User: The target is a bacterial short-chain dehydrogenase.
Target sequence: MVLHNASICAVQPLWYEPIYNTTKAALMMFSKTLANEVVGDNIRVNTINPGLVLTPDWIKTAKQIAGEDGWQAHLQGVADEAGGMKRFATPAELANFFVFMCSDKASYSTGSTHFVDGGWLKTV
Starting binder sequence: SSSSALVRAMRAALELLADMGVSEEEQRDAKRSQLDLFGDDLSEDDRREVERIVERVVERMRRQ

In silico complex, binder last:
Amino acid sequence: MVLHNASICAVQPLWYEPIYNTTKAALMMFSKTLANEVVGDNIRVNTINPGLVLTPDWIKTAKQIAGEDGWQAHLQGVADEAGGMKRFATPAELANFFVFMCSDKASYSTGSTHFVDGGWLKTV
Amino acid sequence: SSSSALVRAMRAALELLADMGVSEEEQRDAKRSQLDLFGDDLSEDDRREVERIVERVVERMRRQ
């Protein structure tokens, strides 16, 4: 008998375009189906959908669009349009949630999708 | 053990951040934040392992 709690956490960036809503729903259903298949083995399966996370790729793209003097205002405009907290998350904010979800502290969570998006998503 | 599982979770989180291209300072900030939140559940040896993991992740990022 294997007595261990393992965690599988998929990370899928939040997509708000209509075309991506179908793909998001399919991945959430796949994650739920897998969770149901392995729950008897004490394996948890969850998905984390981060919103805007401030990465070098976001900064690089913003500099390409708005130049060295305009990239911060460009990213703030992206955050304002997303709504909610109207800011990008730090990488540490995402990482802390990821560690929590993979740890024994989240032992009752499986088959769930967790939005870490600063309130961007207005619907369930 | 719980300590060992937590180290694996922290490694995975730091590797996730490396794949996202974060800076070396952001990697060390994330490690400090994780240790602040979860470190009481780690043995002293596992705390040192987390420190080694961060430096290996940072070194790997430098080669990319």
């Amino acid at each position: 008998m294997v007595l261990h709690n393992a965690s599988i956490c998929a990370v899928q960036p939040l997509w708000y375009e209509p075309i991506y809503n179908t793909t998001k729903a399919a991945l959430m259903m796949f994650s739920k189906t897998l969770a149901n298949e392995v729950v008897g083995d004490n394996i948890r399966v969850n998905t984390i959908n981060p919103g805007l996370v401030l990465t070098p790729d976001w900064i690089k793209t913003a500099k390409q669009i708005a130049g060295e003097d305009g990239w911060q205002a460009h990213l703030q405009g992206v955050a304002d349009e997303a709504g909610g907290m109207k800011r990008f998350a730090t990488p540490a904010e995402l990482a802390n949630f990821f560690v929590f979800m993979c740890s024994d502290k989240a032992s009752y969570s499986t088959g769930s999708t967790h939005f870490v998006d600063g309130g961007w998503l207005k619907t369930v | 053990s719980s300590s060992s599982a937590l180290v694996r979770a922290m490694r995975a989180a730091l590797e996730l951040l490396a794949d996202m291209g974060v800076s070396e300072e952001e990697q060390r900030d994330a490690k400090r934040s994780q240790l602040d939140l979860f470190g009481d559940d780690l043995s002293e040896d596992d705390r040192r392992e987390v420190e080694r993991i961060v430096e290996r992740v940072v070194e790997r990022m430098r080669r990319q």

Expert: All structures and binding changes here are computed predictions for each variant, not measurements.

User: Is Q34L predicted to impair binding to the target?

Expert: No, it improves predicted binding. Q34, in the binder's second helix, rests against the target's V99. Leucine keeps that contact and also reaches A95, while the binder's E26 gains a contact with the target's P91. A nonpolar side chain probably suits this hydrophobic patch better than an amide. Q34L joins the parent sequence, the best design so far.

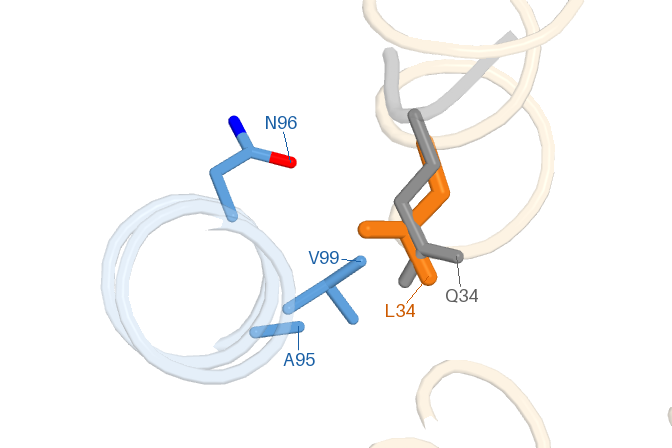
Q34L beside the target's A95, N96 and V99, with the old side chain in gray, the new one in orange and target residues in blue. These views use one predicted model apiece and draw its polar contacts as dashes; the text goes by what most predictions agree on, which may be fewer bonds.

User: Does L34N leave predicted binding increased, decreased or unchanged?

Expert: Decreased. Asparagine forms a hydrogen bond to the target's N96 but gives up leucine's packing on A95 and V99. Both amides tried here fare worse than leucine, suggesting that covering the hydrophobic patch matters more than adding a polar contact. The parent keeps L34.

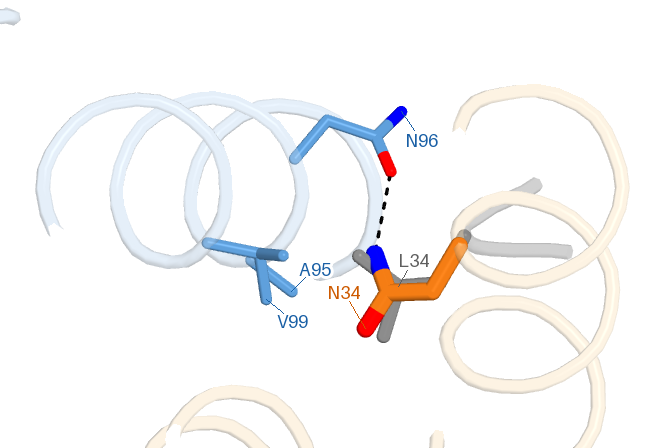
L34N with the target's A95, N96 and V99.

User: What happens to predicted affinity when L17F is introduced?

Expert: It falls sharply. L17, in the first helix, lies against the target's P91 and A95. Phenylalanine touches both and adds L94, but the binder's L16 loses the target's F98, and its M20 loses L94. The larger ring may gain its contact by displacing its neighbors, so L17 stays.

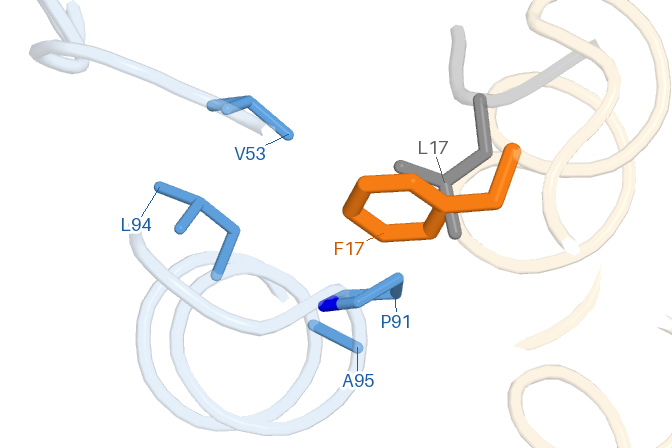
L17F with the target's V53, P91, L94 and A95.

User: Is the M10L variant expected to outperform the parent sequence?

Expert: No, it is predicted to underperform. Methionine and leucine both meet the target's V99 from the first helix, so the contacts don't explain the drop. The flexible, unbranched methionine may simply fit better, and it is retained.

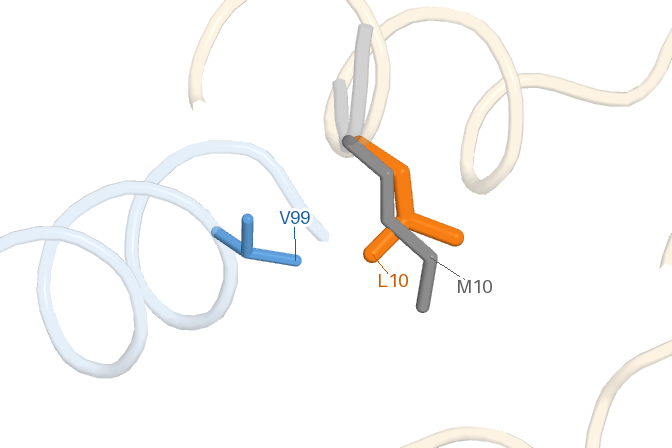
M10L with the target's V99.

User: Does S23T weaken binding in the model?

Expert: No, modelled binding improves. This position lies in the loop between the binder's helices, and either residue only grazes the target's P56. Threonine's extra methyl group might steady the loop, but the contacts offer no clear explanation. S23T is carried forward alongside Q34L.

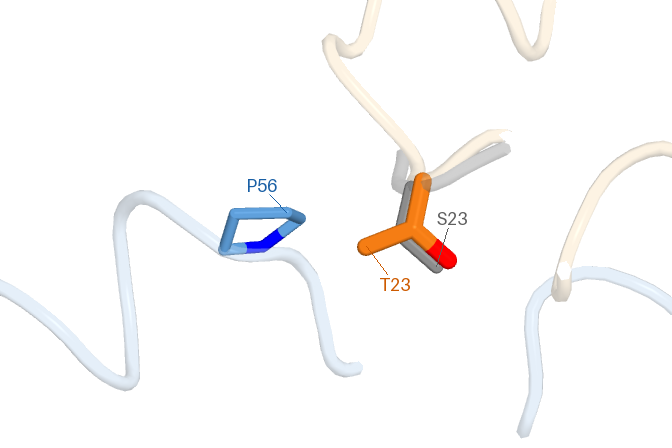
S23T with the target's P56.

User: How would you classify the predicted effect of L37N on binding?

Expert: Essentially unchanged. In the second helix, leucine's packing against the target's N96 gives way to a hydrogen bond with the same residue. The binder's L34 also picks up N96, while its M20 loses the target's T55. The exchanges seem to balance, and the parent keeps L37.

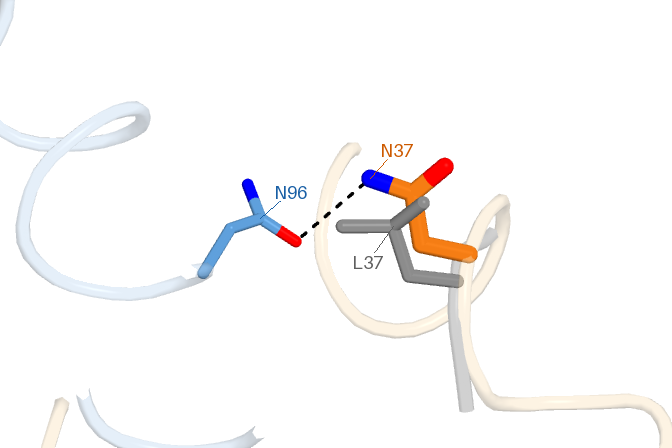
L37N with the target's N96.

User: Where does predicted affinity go with E26P?

Expert: It drops steeply. E26, early in the second helix, leans on the target's P91, which proline hardly reaches. The binder also loses L17's contact with the target's A95 and a hydrogen bond that its S2 makes to the target's D104 in the parent. Proline's rigid backbone may shift how the helices sit. E26 stays.

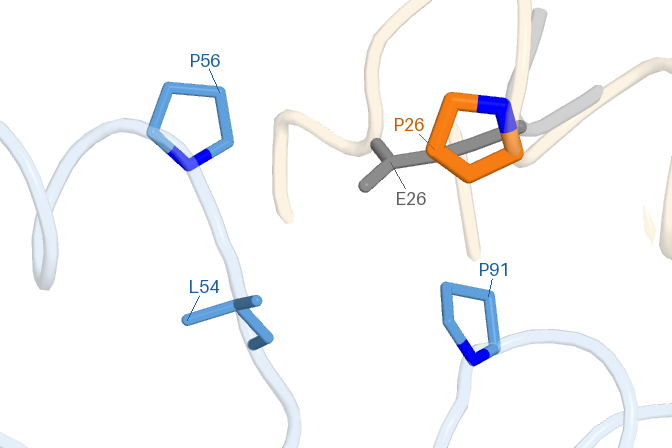
E26P with the target's L54, P56 and P91.

User: Would L6Y be expected to bind better than the parent sequence?

Expert: No, predicted binding is weaker. L6, early in the first helix, only brushes the target's V99 and S103. Tyrosine settles against S103 and hydrogen-bonds to the target's K105, but the bond from the binder's S2 to D104 disappears. The new contacts may not make up for accommodating a bulky ring, and the mutation is dropped.

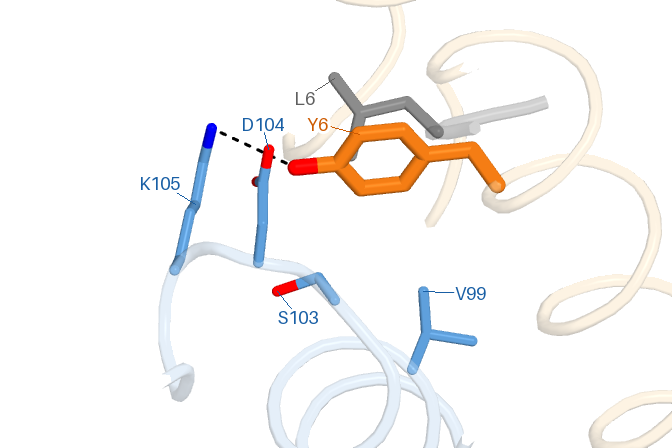
L6Y with the target's V99, S103, D104 and K105.

User: Is predicted binding impaired by L16I?

Expert: No, it is left about the same. Either isomer rests on the target's F98 from the first helix. The binder's S2 loses its bond to D104 and its L17 loses A95, so those losses alone seem insufficient to explain the drops in other variants. With no clear gain, L16 remains.

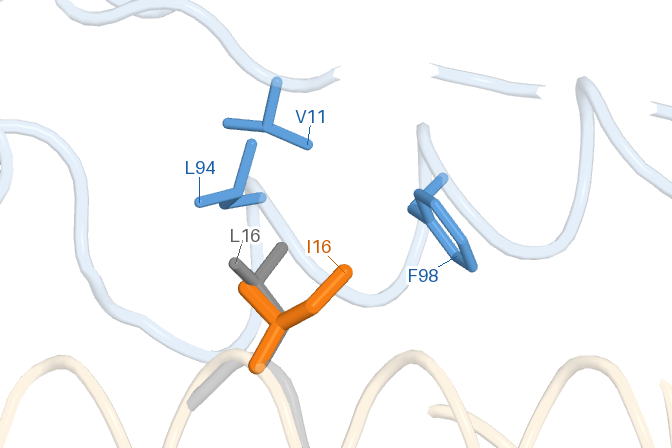
L16I with the target's V11, L94 and F98.

User: Is binding computed to increase, decrease or stay level with A12I?

Expert: It is computed to decrease. Both alanine and isoleucine contact the target's F98 from the first helix, so the extra bulk finds no new partner. The cause is unclear, though a β-branched side chain may fit less comfortably here and favors a helix less than alanine does. A12 is kept.

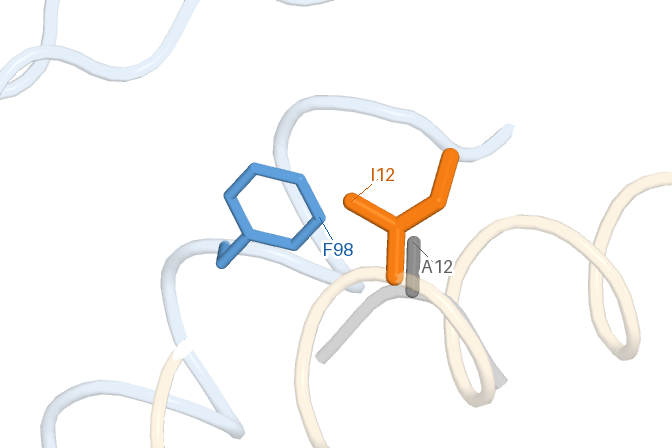
A12I with the target's F98.

User: What does S33A do to predicted affinity?

Expert: It lowers it greatly. S33, in the second helix, hydrogen-bonds to the target's N96. Alanine lacks the hydroxyl and makes only glancing contact with A92 and N96. Such a large effect from so small a change suggests that this bond is important. The parent keeps serine.

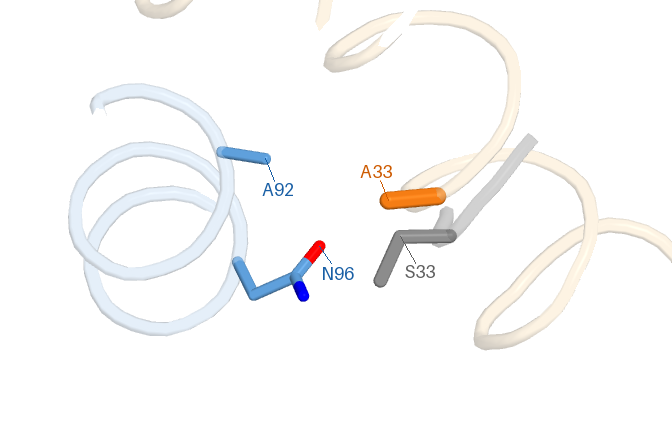
S33A with the target's A92 and N96.

User: Does the S33H variant beat the parent sequence in the predictions?

Expert: No, its predicted binding is far weaker. Histidine can form hydrogen bonds, but here it lies against the target's A92 and makes none to N96. The binder's E26 also loses P91, and its L34 loses A95. Polarity alone appears insufficient without serine's size and geometry, so S33 stays.

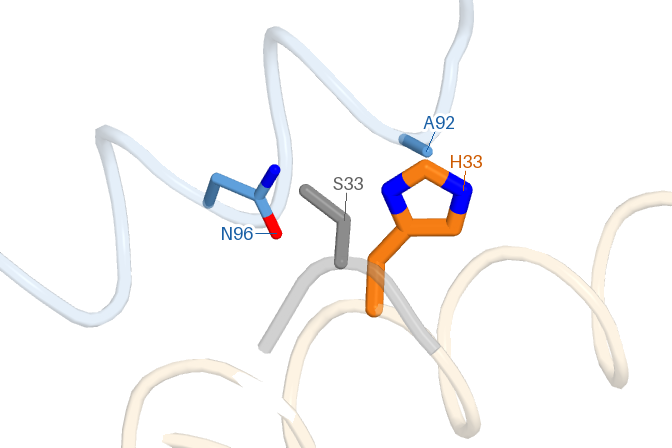
S33H with the target's A92 and N96.

User: Is M20Q expected to harm binding?

Expert: Yes, predicted binding is severely impaired. M20, at the end of the first helix, nestles against the target's V53, T55 and L94. Glutamine leaves all of them for the target's W15, and the binder's L17 loses A95. Although similar in length, the polar side chain probably suits this largely hydrophobic site poorly. M20 is retained.

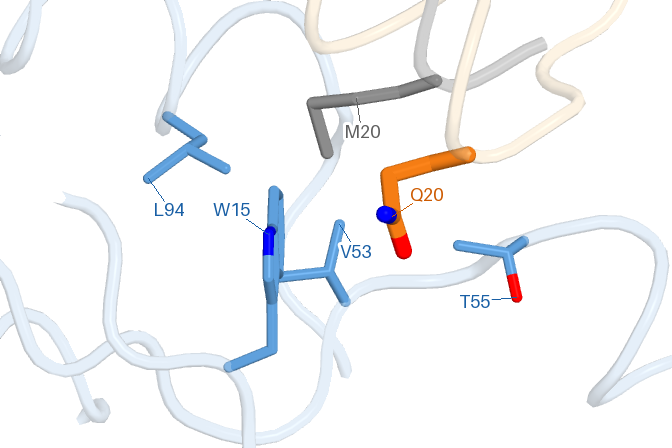
M20Q with the target's W15, V53, T55 and L94.

User: Would you class predicted binding with S33W as increased, decreased or unchanged?

Expert: Greatly decreased. The variant has no reliable modelled position on the target, so its contacts can't be interpreted. Tryptophan removes the hydroxyl that bonds to the target's N96, as alanine and histidine do, and probably adds crowding. Serine again stays.

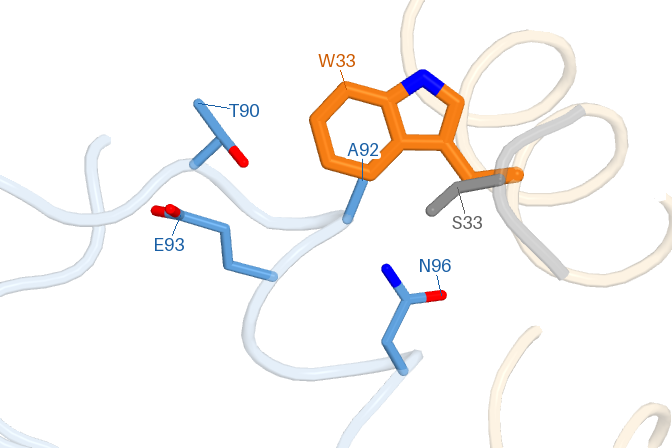
S33W with the target's T90, A92, E93 and N96.

User: How does predicted affinity respond to A13D?

Expert: It falls a long way. A13, in the first helix, sits against the target's A95 and F98. With aspartate, the binder can't be placed with confidence. Burying a negative charge against those nonpolar residues is a plausible cause, and the mutation is not kept.

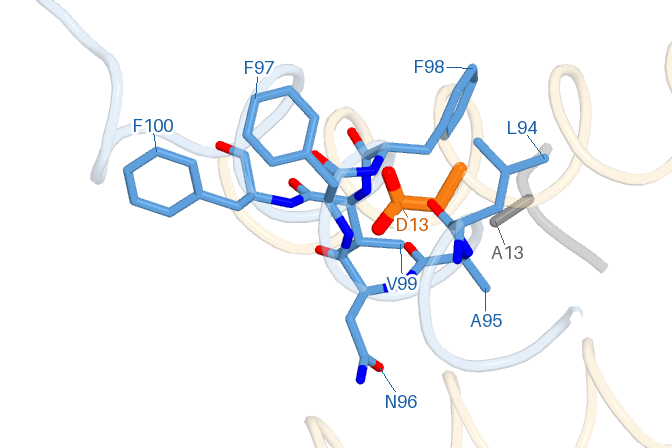
A13D, with the variant laid onto the parent's pose, beside target residues including A95 and F98.

User: Is A13F predicted to outperform the parent sequence?

Expert: No, it is predicted to underperform by a wide margin, again without a dependable binding pose. Phenylalanine is hydrophobic, so charge can't be the whole story at this position. Both replacements are larger than alanine, which suggests there is little room against the target's A95 and F98. A13 stays.

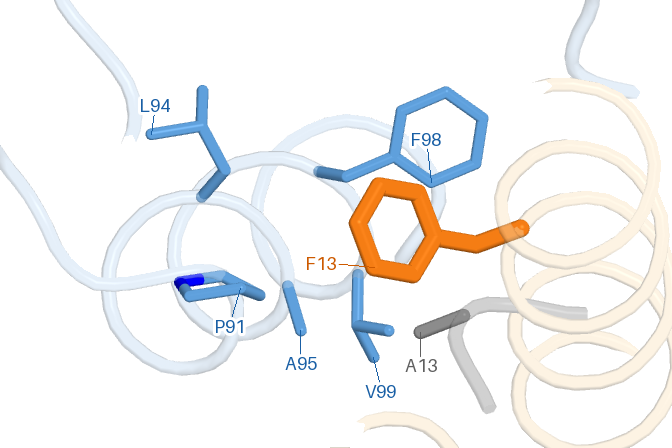
A13F with the target's P91, L94, A95, F98 and V99.

User: Which design is best overall, and what does this target want from a binder?

Expert: The best carries S23T+Q34L. It is predicted to bind better than the starting design, with a confidently modelled interface.
Final binder sequence: SSSSALVRAMRAALELLADMGVTEEEQRDAKRSLLDLFGDDLSEDDRREVERIVERVVERMRRQ

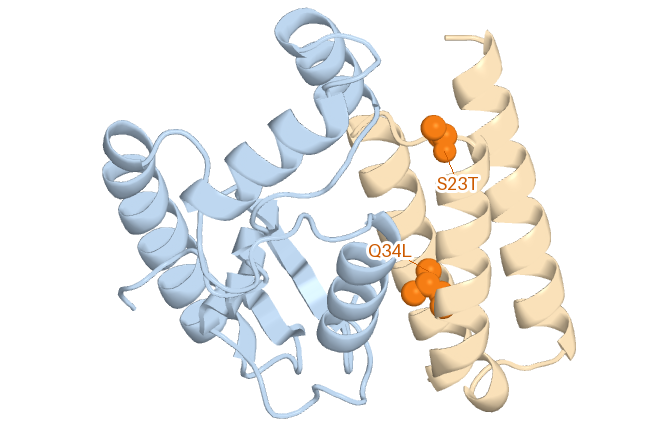
The whole final complex, with the target in pale blue, the binder in pale orange and the side chains that differ from the start as orange spheres.

The predictions favor hydrophobic side chains of well-matched size along the target's helical surface from P91 to C102. On the binder, that means small alanines at 12 and 13 against F98, L17 against P91 and A95, M10 against V99, and L34 over A95 and V99. M20 extends this surface to the target's V53, T55 and L94.

The polar contact with the strongest support is the hydrogen bond from the binder's S33 to the target's N96. The predictions also favor T23 in the binder's loop and E26 beside the target's P91. Position 16 tolerates leucine or isoleucine, and 37 leucine or asparagine. The binder's F38 contacts the target's V99, F100 and K105, and its D41 forms a salt bridge with K105, though no variant tests either.

The changes to avoid, going by the predictions, are extra bulk at binder positions 6, 12, 13 and 17, charge at 13, amides at 20 and 34, leucine at 10, proline at 26, and loss of the serine at 33.